Student: The site's most distinctive residue is the serine that, in acyl carrier proteins, bears the phosphopantetheine arm. Our target is an acyl carrier protein from Bacteroidota: METTEIKEKISEALVSVLGHSNFETNDELTAQDVDGWDSLSHMMIITKIEEQFDIKFKLRDLNKLKNLGSLVSVIQGKI

The starting binder is a nanobody: QVQLVESGGGLVQAGGSLRLSCAASGSTFDLNTTGWYRQAPGKERELVAAIRAKGDIMYYADSVKGRFTISRDNAKNTVYLQMNSLKPEDTAVYYCAALDGSFFLFYWGQGTQVTVSS

Predicted complex (target, then binder):
């Protein structure tokens, strides 16, 4: 799956959980840059992404997540 | 340096109730969202319920809505999962997990077994 497609699906998950699309999909995007992305919505976003890509994150995968770029990399390693 | 200890699991008849406790040690309890996950034999771990550090917003999986209630007692640094109307499908190891505000650190408990007999 192309990186662009992965980012599009992640963007859909963010919109689905957060209720808005006010963010840019660059590799440096962090939760601090996105309104409503906190530790609770993060748990929900991860669940939504697991659903969209039919994958399961392990604890060590979750602890690697730093920004959109790292999220894409972890997803690519699991699909 | 946060440690989480689950308790309250056990064997219970279908239709019964249990209350799980997640006691936190360390100074970050007020900053962490706490969630309950469960893992049944042969299945992947799933998020069951979560509660924000302030206690004002809660999440429940559809499979447990109306039966399970998550709550916090900040004086005791403890999060509870009240499980009512238990079903054999609820049989799993239940883990509490906490995620700090930066979402880079998950803190994870050892788990407590819940077994619901028919």
């Amino acid at each position: 799956m192309e990186t662009t497609e992965i980012k599009e699906k992640i963007s859909e998950a963010l919109v689905s959980v957060l209720g808005h699309s006010n963010f840019e999909t660059n590799d440096e995007l962090t939760a601090q840059d996105v309104d409503g992305w906190d530790s609770l919505s993060h748990m929900m976003i991860i669940t939504k992404i697991e659903e969209q890509f039919d994958i399961k994150f392990k604890l060590r995968d979750l602890n690697k997540l730093k920004n959109l770029g790292s999220l894409v990399s972890v997803i690519q390693g699991k699909i | 340096q946060v440690q989480l200890v689950e308790s309250g699991g056990g064997l219970v008849q279908a239709g019964g109730s249990l209350r799980l406790s997640c006691a936190a040690s360390g100074s970050t309890f007020d900053l962490n969202t706490t969630g309950w996950y469960r893992q049944a034999p042969g299945k992947e771990r799933e998020l069951v319920a979560a509660i924000r550090a302030k206690g004002d917003i809660m999440y429940y999986a559809d499979s447990v809505k109306g039966r399970f209630t998550i709550s916090r007692d900040n004086a005791k640094n403890t999060v509870y999962l009240q499980m009512n109307s238990l079903k054999p499908e609820d049989t799993a190891v239940y883990y509490c997990a906490a995620l700090d505000g930066s979402f880079f650190l998950f803190y994870w408990g050892q788990g407590t077994q819940v077994t619901v007999s028919s």

Tutor: Every structure here is a computed model, and every effect on binding is predicted from those models, not measured. Numbering runs sequentially along each chain, not by an antibody scheme. Residues are the binder's unless marked as the target's.

Student: The start has no reliable pose, so its contacts are unknown. Do p.Thr33Met and p.Gly35Arg in CDR1, p.Ile57Thr in CDR2 and p.Phe104Tyr in CDR3 compromise predicted binding?

Tutor: Yes, they do. This variant has no dependable pose to explain why, and the start remains the working design.

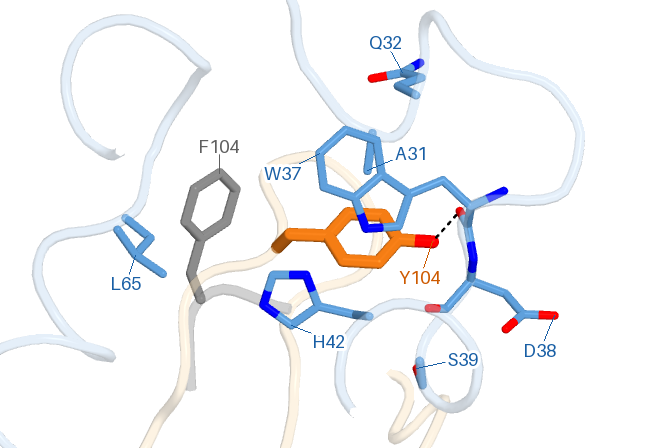
The change p.Phe104Tyr is shown with the old side chain gray, the new orange, and target residues including Ala31, Trp37 and His42 blue. The close-ups each come from a single predicted structure, whose polar contacts are dashed; some don't hold up in repeat predictions, and the text doesn't count them.

Student: Would p.Thr33Leu with p.Leu105His in CDR3 make binding worse or better?

Tutor: Worse, the prediction says, again without contacts to interpret. Neither is kept.

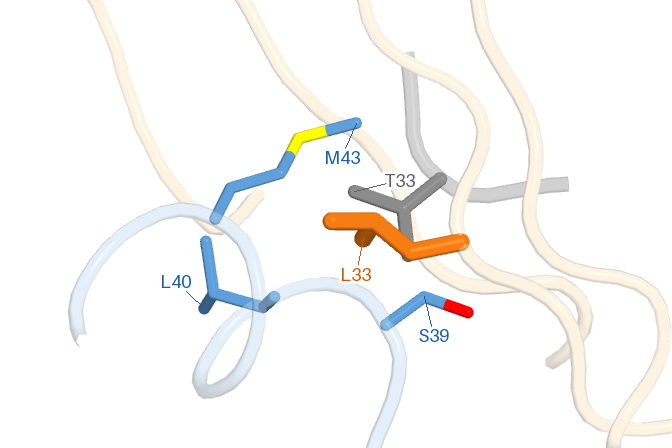
Here p.Thr33Leu appears beside target Ser39, Leu40 and Met43.

Student: Would p.Ala50Ile and p.Tyr59Gly in CDR2, plus p.Phe104Ile and p.Leu105Ile, leave it binding any differently?

Tutor: Yes, more weakly in the model. Two aromatic rings disappear, but the pose is too uncertain to blame them.

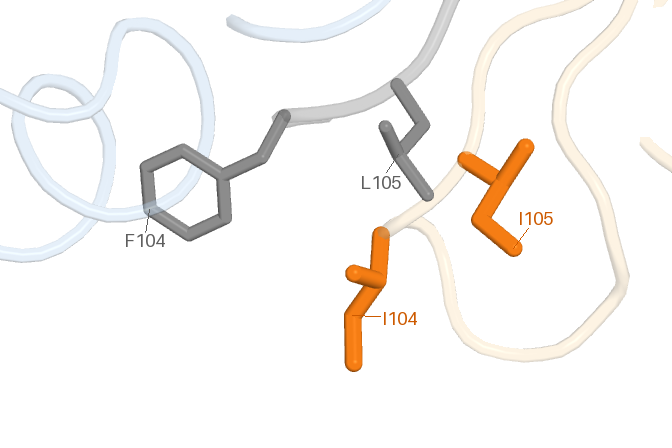
The changes p.Phe104Ile and p.Leu105Ile are shown with the old binder laid onto the new pose.

Student: Does p.Thr33Phe alone compromise binding?

Tutor: Yes, it is predicted to. No clear pose emerges, though position 33 may have little room for bulk.

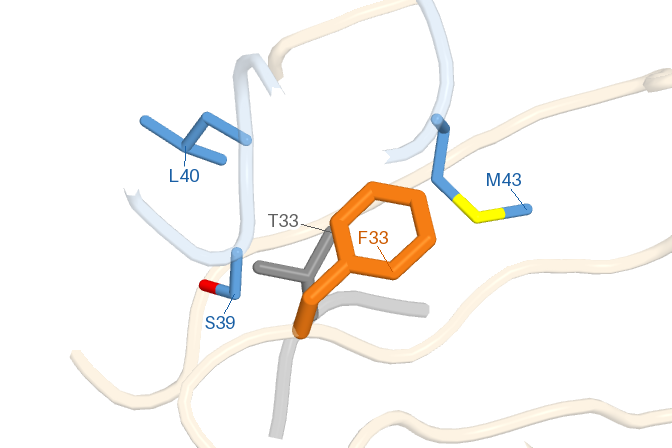
Target Ser39, Leu40 and Met43 are drawn around p.Thr33Phe.

Student: Would p.Phe106Gly in CDR3 make things worse or better?

Tutor: Worse, by prediction. Glycine removes a ring and loosens the backbone, but there are no trustworthy contacts to show whether either matters.

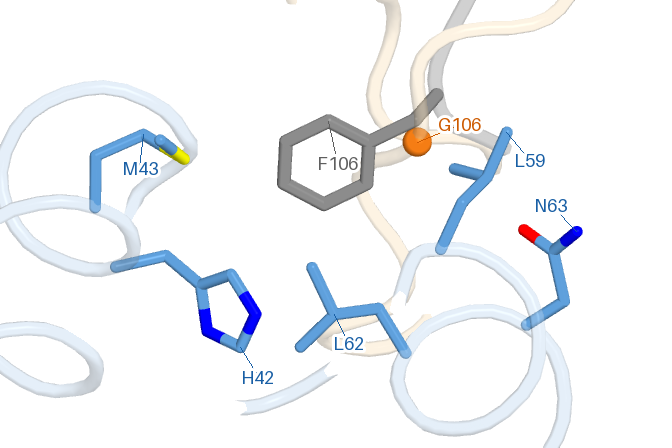
This view shows p.Phe106Gly near target His42, Met43 and Leu62.

Student: Would p.Leu105Asp bind any differently from the start?

Tutor: Yes, it is predicted to bind more strongly, and it becomes the working design. A definite pose appears, with Asp105 forming a salt bridge to target Lys66. Pairing those charges plausibly helps anchor CDR3.

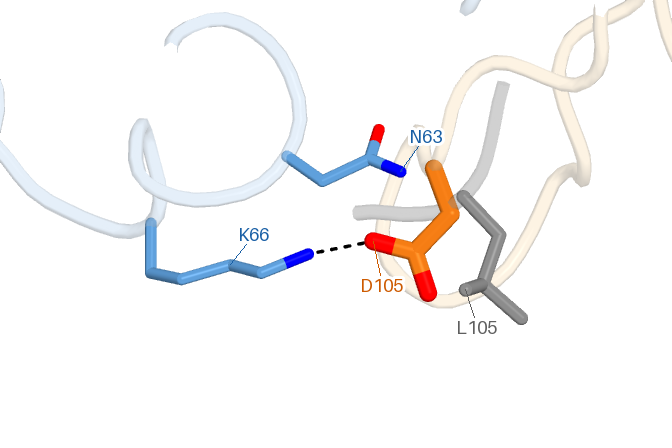
The change p.Leu105Asp is shown with target Asn63 and Lys66.

Student: Leu99 in CDR3 rests against target Ser39, His42 and Met43. Does p.Leu99Val compromise binding?

Tutor: No, predicted binding about matches the working design, which keeps leucine. Valine still meets target Ser39 and Met43, so reaching target His42 from here seems dispensable.

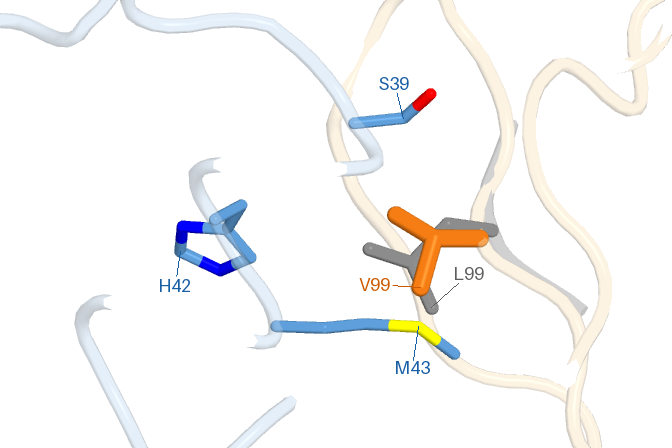
Here p.Leu99Val appears with target Ser39, His42 and Met43.

Student: Thr33 hydrogen-bonds to target Ser39 and Leu40, and Ala97 grazes target Met43. Phe104 contacts target Ala31 and His42, and Phe106 target His42, Met43 and Leu62. Would p.Thr33Trp, p.Ala97Arg, p.Phe104Trp and p.Phe106Met be worse or better?

Tutor: Far worse in the prediction, and the pose becomes unreliable. Three side chains grow, so crowding is plausible, but no single change can be blamed.

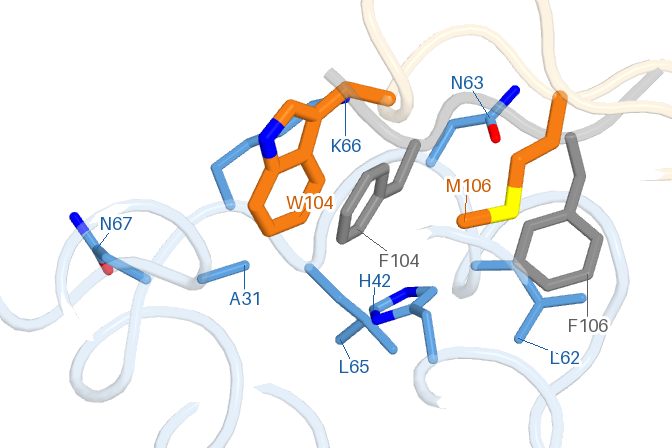
Overlaid on the earlier pose, p.Phe104Trp and p.Phe106Met appear near target Ala31, His42 and Leu62.

Student: Thr34 and Ala50 skim target Met43, Tyr59 lies against target Met44, and Asp105 pairs with target Lys66. Would p.Thr34Met, p.Ala50Tyr, p.Tyr59Leu and p.Asp105Asn alter binding?

Tutor: Yes, predicted binding is far weaker, with no settled pose. Asparagine lacks the charge for the salt bridge, though the other changes may also hurt.

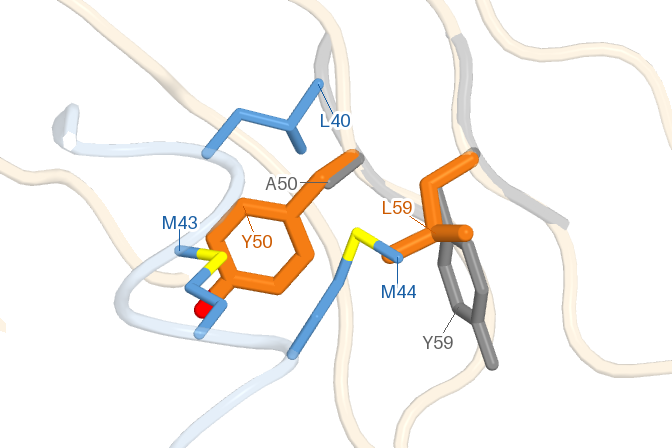
Overlaid on the earlier pose, p.Tyr59Leu and p.Ala50Tyr appear with target Leu40, Met43 and Met44.

Student: Leu31 in CDR1 has no lasting contact, while Phe106, besides its packing, hydrogen-bonds through its backbone to target Asn63. Do p.Leu31Ile and p.Phe106Tyr compromise binding?

Tutor: No, the prediction is about level, and neither is adopted. Ile31 also lacks a steady partner. Tyr106 keeps that bond and target His42 and Leu62 but loses target Met43, and Trp108 leaves target Leu62. Either ring seems acceptable.

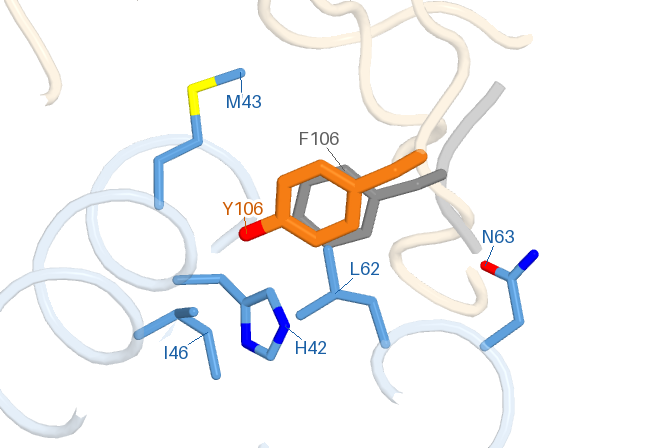
The change p.Phe106Tyr is shown among target His42, Met43, Leu62 and Asn63.

Student: Thr33 also packs against target Ser39, Leu40 and Met43. Would p.Thr33Ser with that same p.Phe106Tyr be worse or better?

Tutor: Better, as modelled, and both are carried forward. Ser33 gives up target Met43, keeps the hydrogen bonds, and adds one from its backbone to target Ser39. Tyr106 and Trp108 behave as in the previous variant, while Ala50 settles against target Met43 and Phe103 against target Lys66. The smaller serine may fit closer to the target helix, although it is never tested alone.

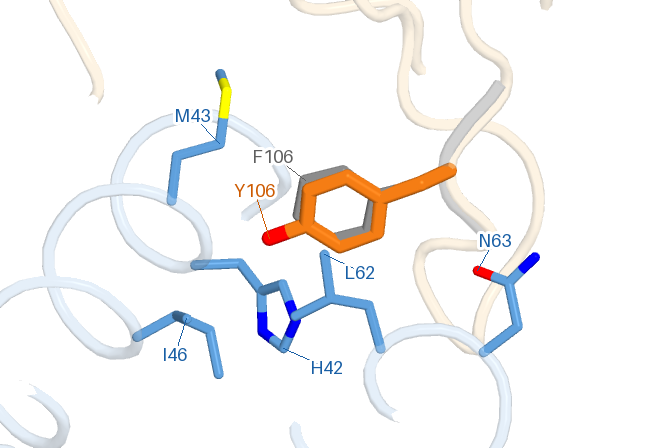
Target His42, Ile46, Leu62 and Asn63 are drawn around p.Phe106Tyr.

Student: Phe104 now touches target Ala31, Trp37, Asp38, Ser39 and His42, and Tyr106 touches target His42, Leu62 and Asn63. Would p.Phe104Leu with p.Tyr106Trp bind differently?

Tutor: Yes, more weakly by prediction. Leu104 moves to target Lys66, Phe103 takes over part of the vacated patch, and Trp106 meets target Met43 and Leu62. The Asp105 salt bridge and the bond to target Asn63 both vanish, so a rearranged CDR3 is the likely cost.

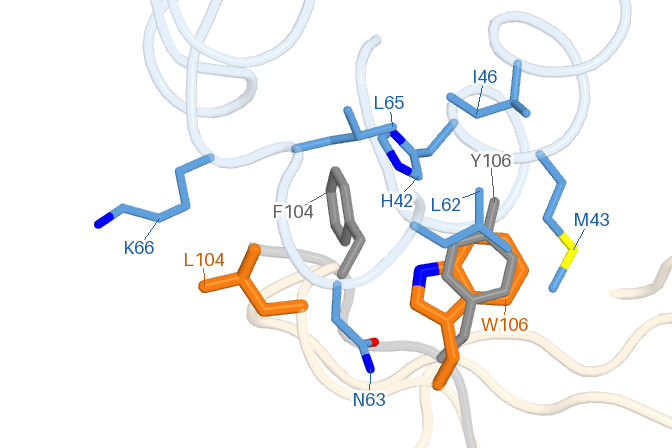
Here p.Phe104Leu and p.Tyr106Trp appear with target Met43, Leu62 and Lys66.

Student: Asn32 brushes target Ser39, Ile57 leans on target Leu40, and Leu99 and Phe104 both contact target Ser39 and His42. Do p.Asn32Gly, p.Ile57Ala, p.Leu99Val and p.Phe104Leu compromise binding?

Tutor: No, they are a predicted improvement, and all four join the working design. The Gly32 backbone hydrogen-bonds to target Ser39, Ala57 hardly reaches target Leu40, and Val99 contacts target Ser39 and Met43. This time Leu104 stays on target Ser39 and His42, and the salt bridge survives. Tyr37 and Tyr106 gain target Met43, and Asp105 gains target Asn63. Smaller side chains may allow a snugger fit, but the credit belongs to the set.

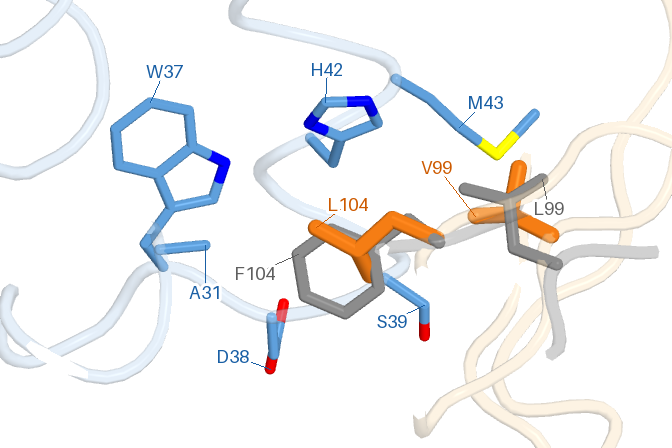
The changes p.Phe104Leu and p.Leu99Val are shown near target Ser39, His42 and Met43.

Student: Arg52 and Asp105 form salt bridges with target Asp38 and Lys66. Tyr59 covers target Met44, and Tyr106 target His42, Met43 and Leu62. Would p.Arg52His, p.Tyr59Glu, p.Asp105Glu and p.Tyr106Lys be worse or better?

Tutor: Far worse, as computed, with no credible pose. Altering both salt bridges while placing charges against largely nonpolar surfaces probably disturbs too much.

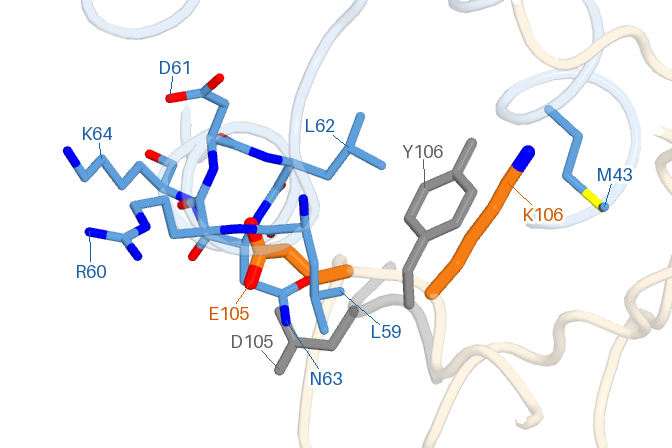
Overlaid on the earlier pose, p.Tyr106Lys and p.Asp105Glu appear near target Met43, Leu62 and Asn63.

Student: Ser33 bonds to target Ser39 and Leu40, Met58 grazes the latter, and Leu104 and Tyr106 share target His42. Would p.Ser33Trp, p.Met58Phe, p.Leu104Ala and p.Tyr106Leu alter binding?

Tutor: Yes, it is expected to be far weaker, and the pose is uncertain. Tryptophan may crowd the helix while the trimmed CDR3 loses packing.

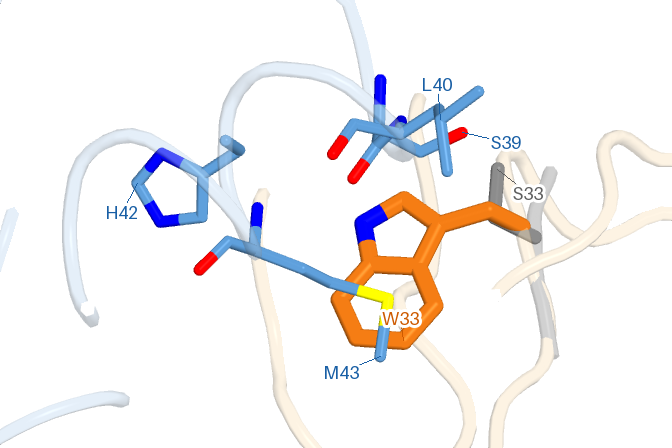
Overlaid on the earlier pose, p.Ser33Trp appears with target Ser39, Leu40, His42 and Met43.

Student: Thr34, Ala53 and Gly101 have no steady contacts, and Ser102 just reaches target Gln32. Do p.Thr34Val, p.Ala53Leu, p.Gly101Ala and p.Ser102Arg compromise binding?

Tutor: No, predicted binding improves, and all four are kept. Val34, Ala101 and Arg102 only brush target Met43, Ser39 and Gln32 respectively, and Leu53 has no stable partner. Arg52 regains packing with target Leu40, while Gly32 loses its hydrogen bond and Tyr37 leaves target Met43. These contacts don't explain the gain.

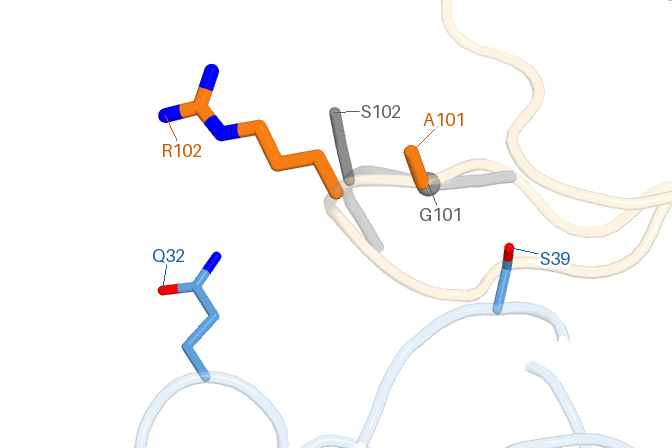
Here p.Ser102Arg and p.Gly101Ala appear with target Gln32 and Ser39.

Student: Val99 sits against target Ser39 and Met43. Would p.Val99Thr be worse or better?

Tutor: Worse in the model, so valine stays. Threonine keeps both contacts and adds a hydrogen bond to the backbone of target Ser39, which may not repay taking its hydroxyl out of water. Also, Ala50 loses target Met43, and Arg45 approaches the like charge of target Lys56.

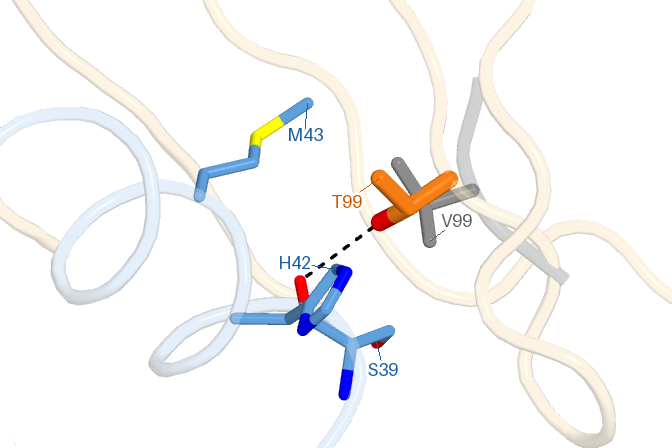
Target Ser39, His42 and Met43 are drawn around p.Val99Thr.

Student: Ser33 still hydrogen-bonds to target Ser39 and the backbone of target Leu40. Would p.Ser33Phe bind any differently?

Tutor: Yes, far more weakly by prediction, with no dependable pose. Phenylalanine has no hydroxyl and probably doesn't fit, consistent with every variant that puts a bulky residue here.

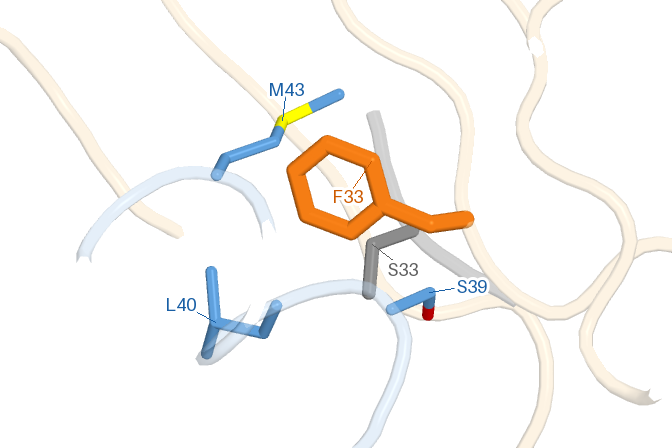
The change p.Ser33Phe is shown beside target Ser39, Leu40 and Met43.

Student: Which design comes out best overall?

Tutor: The one carrying p.Asn32Gly, p.Thr33Ser, p.Thr34Val, p.Ala53Leu, p.Ile57Ala, p.Leu99Val, p.Gly101Ala, p.Ser102Arg, p.Phe104Leu, p.Leu105Asp and p.Phe106Tyr. It is predicted to bind far better than the start, through a confidently modelled interface: QVQLVESGGGLVQAGGSLRLSCAASGSTFDLGSVGWYRQAPGKERELVAAIRLKGDAMYYADSVKGRFTISRDNAKNTVYLQMNSLKPEDTAVYYCAAVDARFLDYYWGQGTQVTVSS

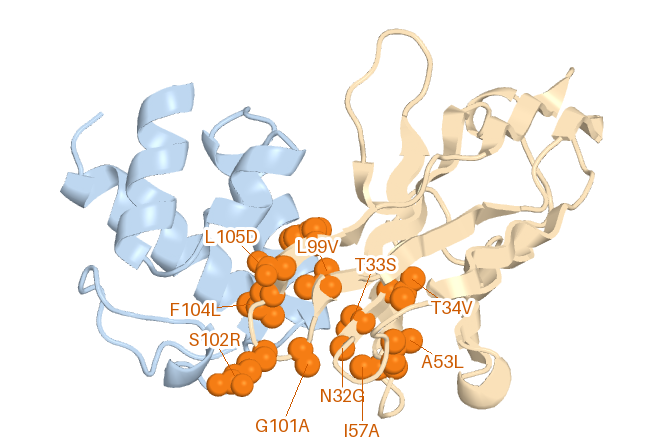
The whole final complex shows the target pale blue, the binder pale orange, and side chains that differ from the start as orange spheres.

Student: So what does this target want from a binder?

Tutor: The predictions favor a close fit along the target helix bearing Ser39, Leu40, His42 and Met43. That means a small hydrogen-bonding residue at binder position 33, an aliphatic one at 99, leucine or phenylalanine at 104, and phenylalanine or tyrosine at 106, which also reaches target Leu62. Around these, they favor complementary charge, most clearly Asp105 facing target Lys66.

The final model also pairs Arg52 with target Asp38 and framework Arg45 with target Glu50. It sets Leu47 and Ala50 against target Met43, Tyr59 against target Met44, and Trp108 against target Leu59, though no variant isolates these roles.

The predictions argue against bulk at 33, a polar group at 99, and stripping the ring from 106. They also disfavor combinations that disturb the salt bridges or put charges against the target's methionines.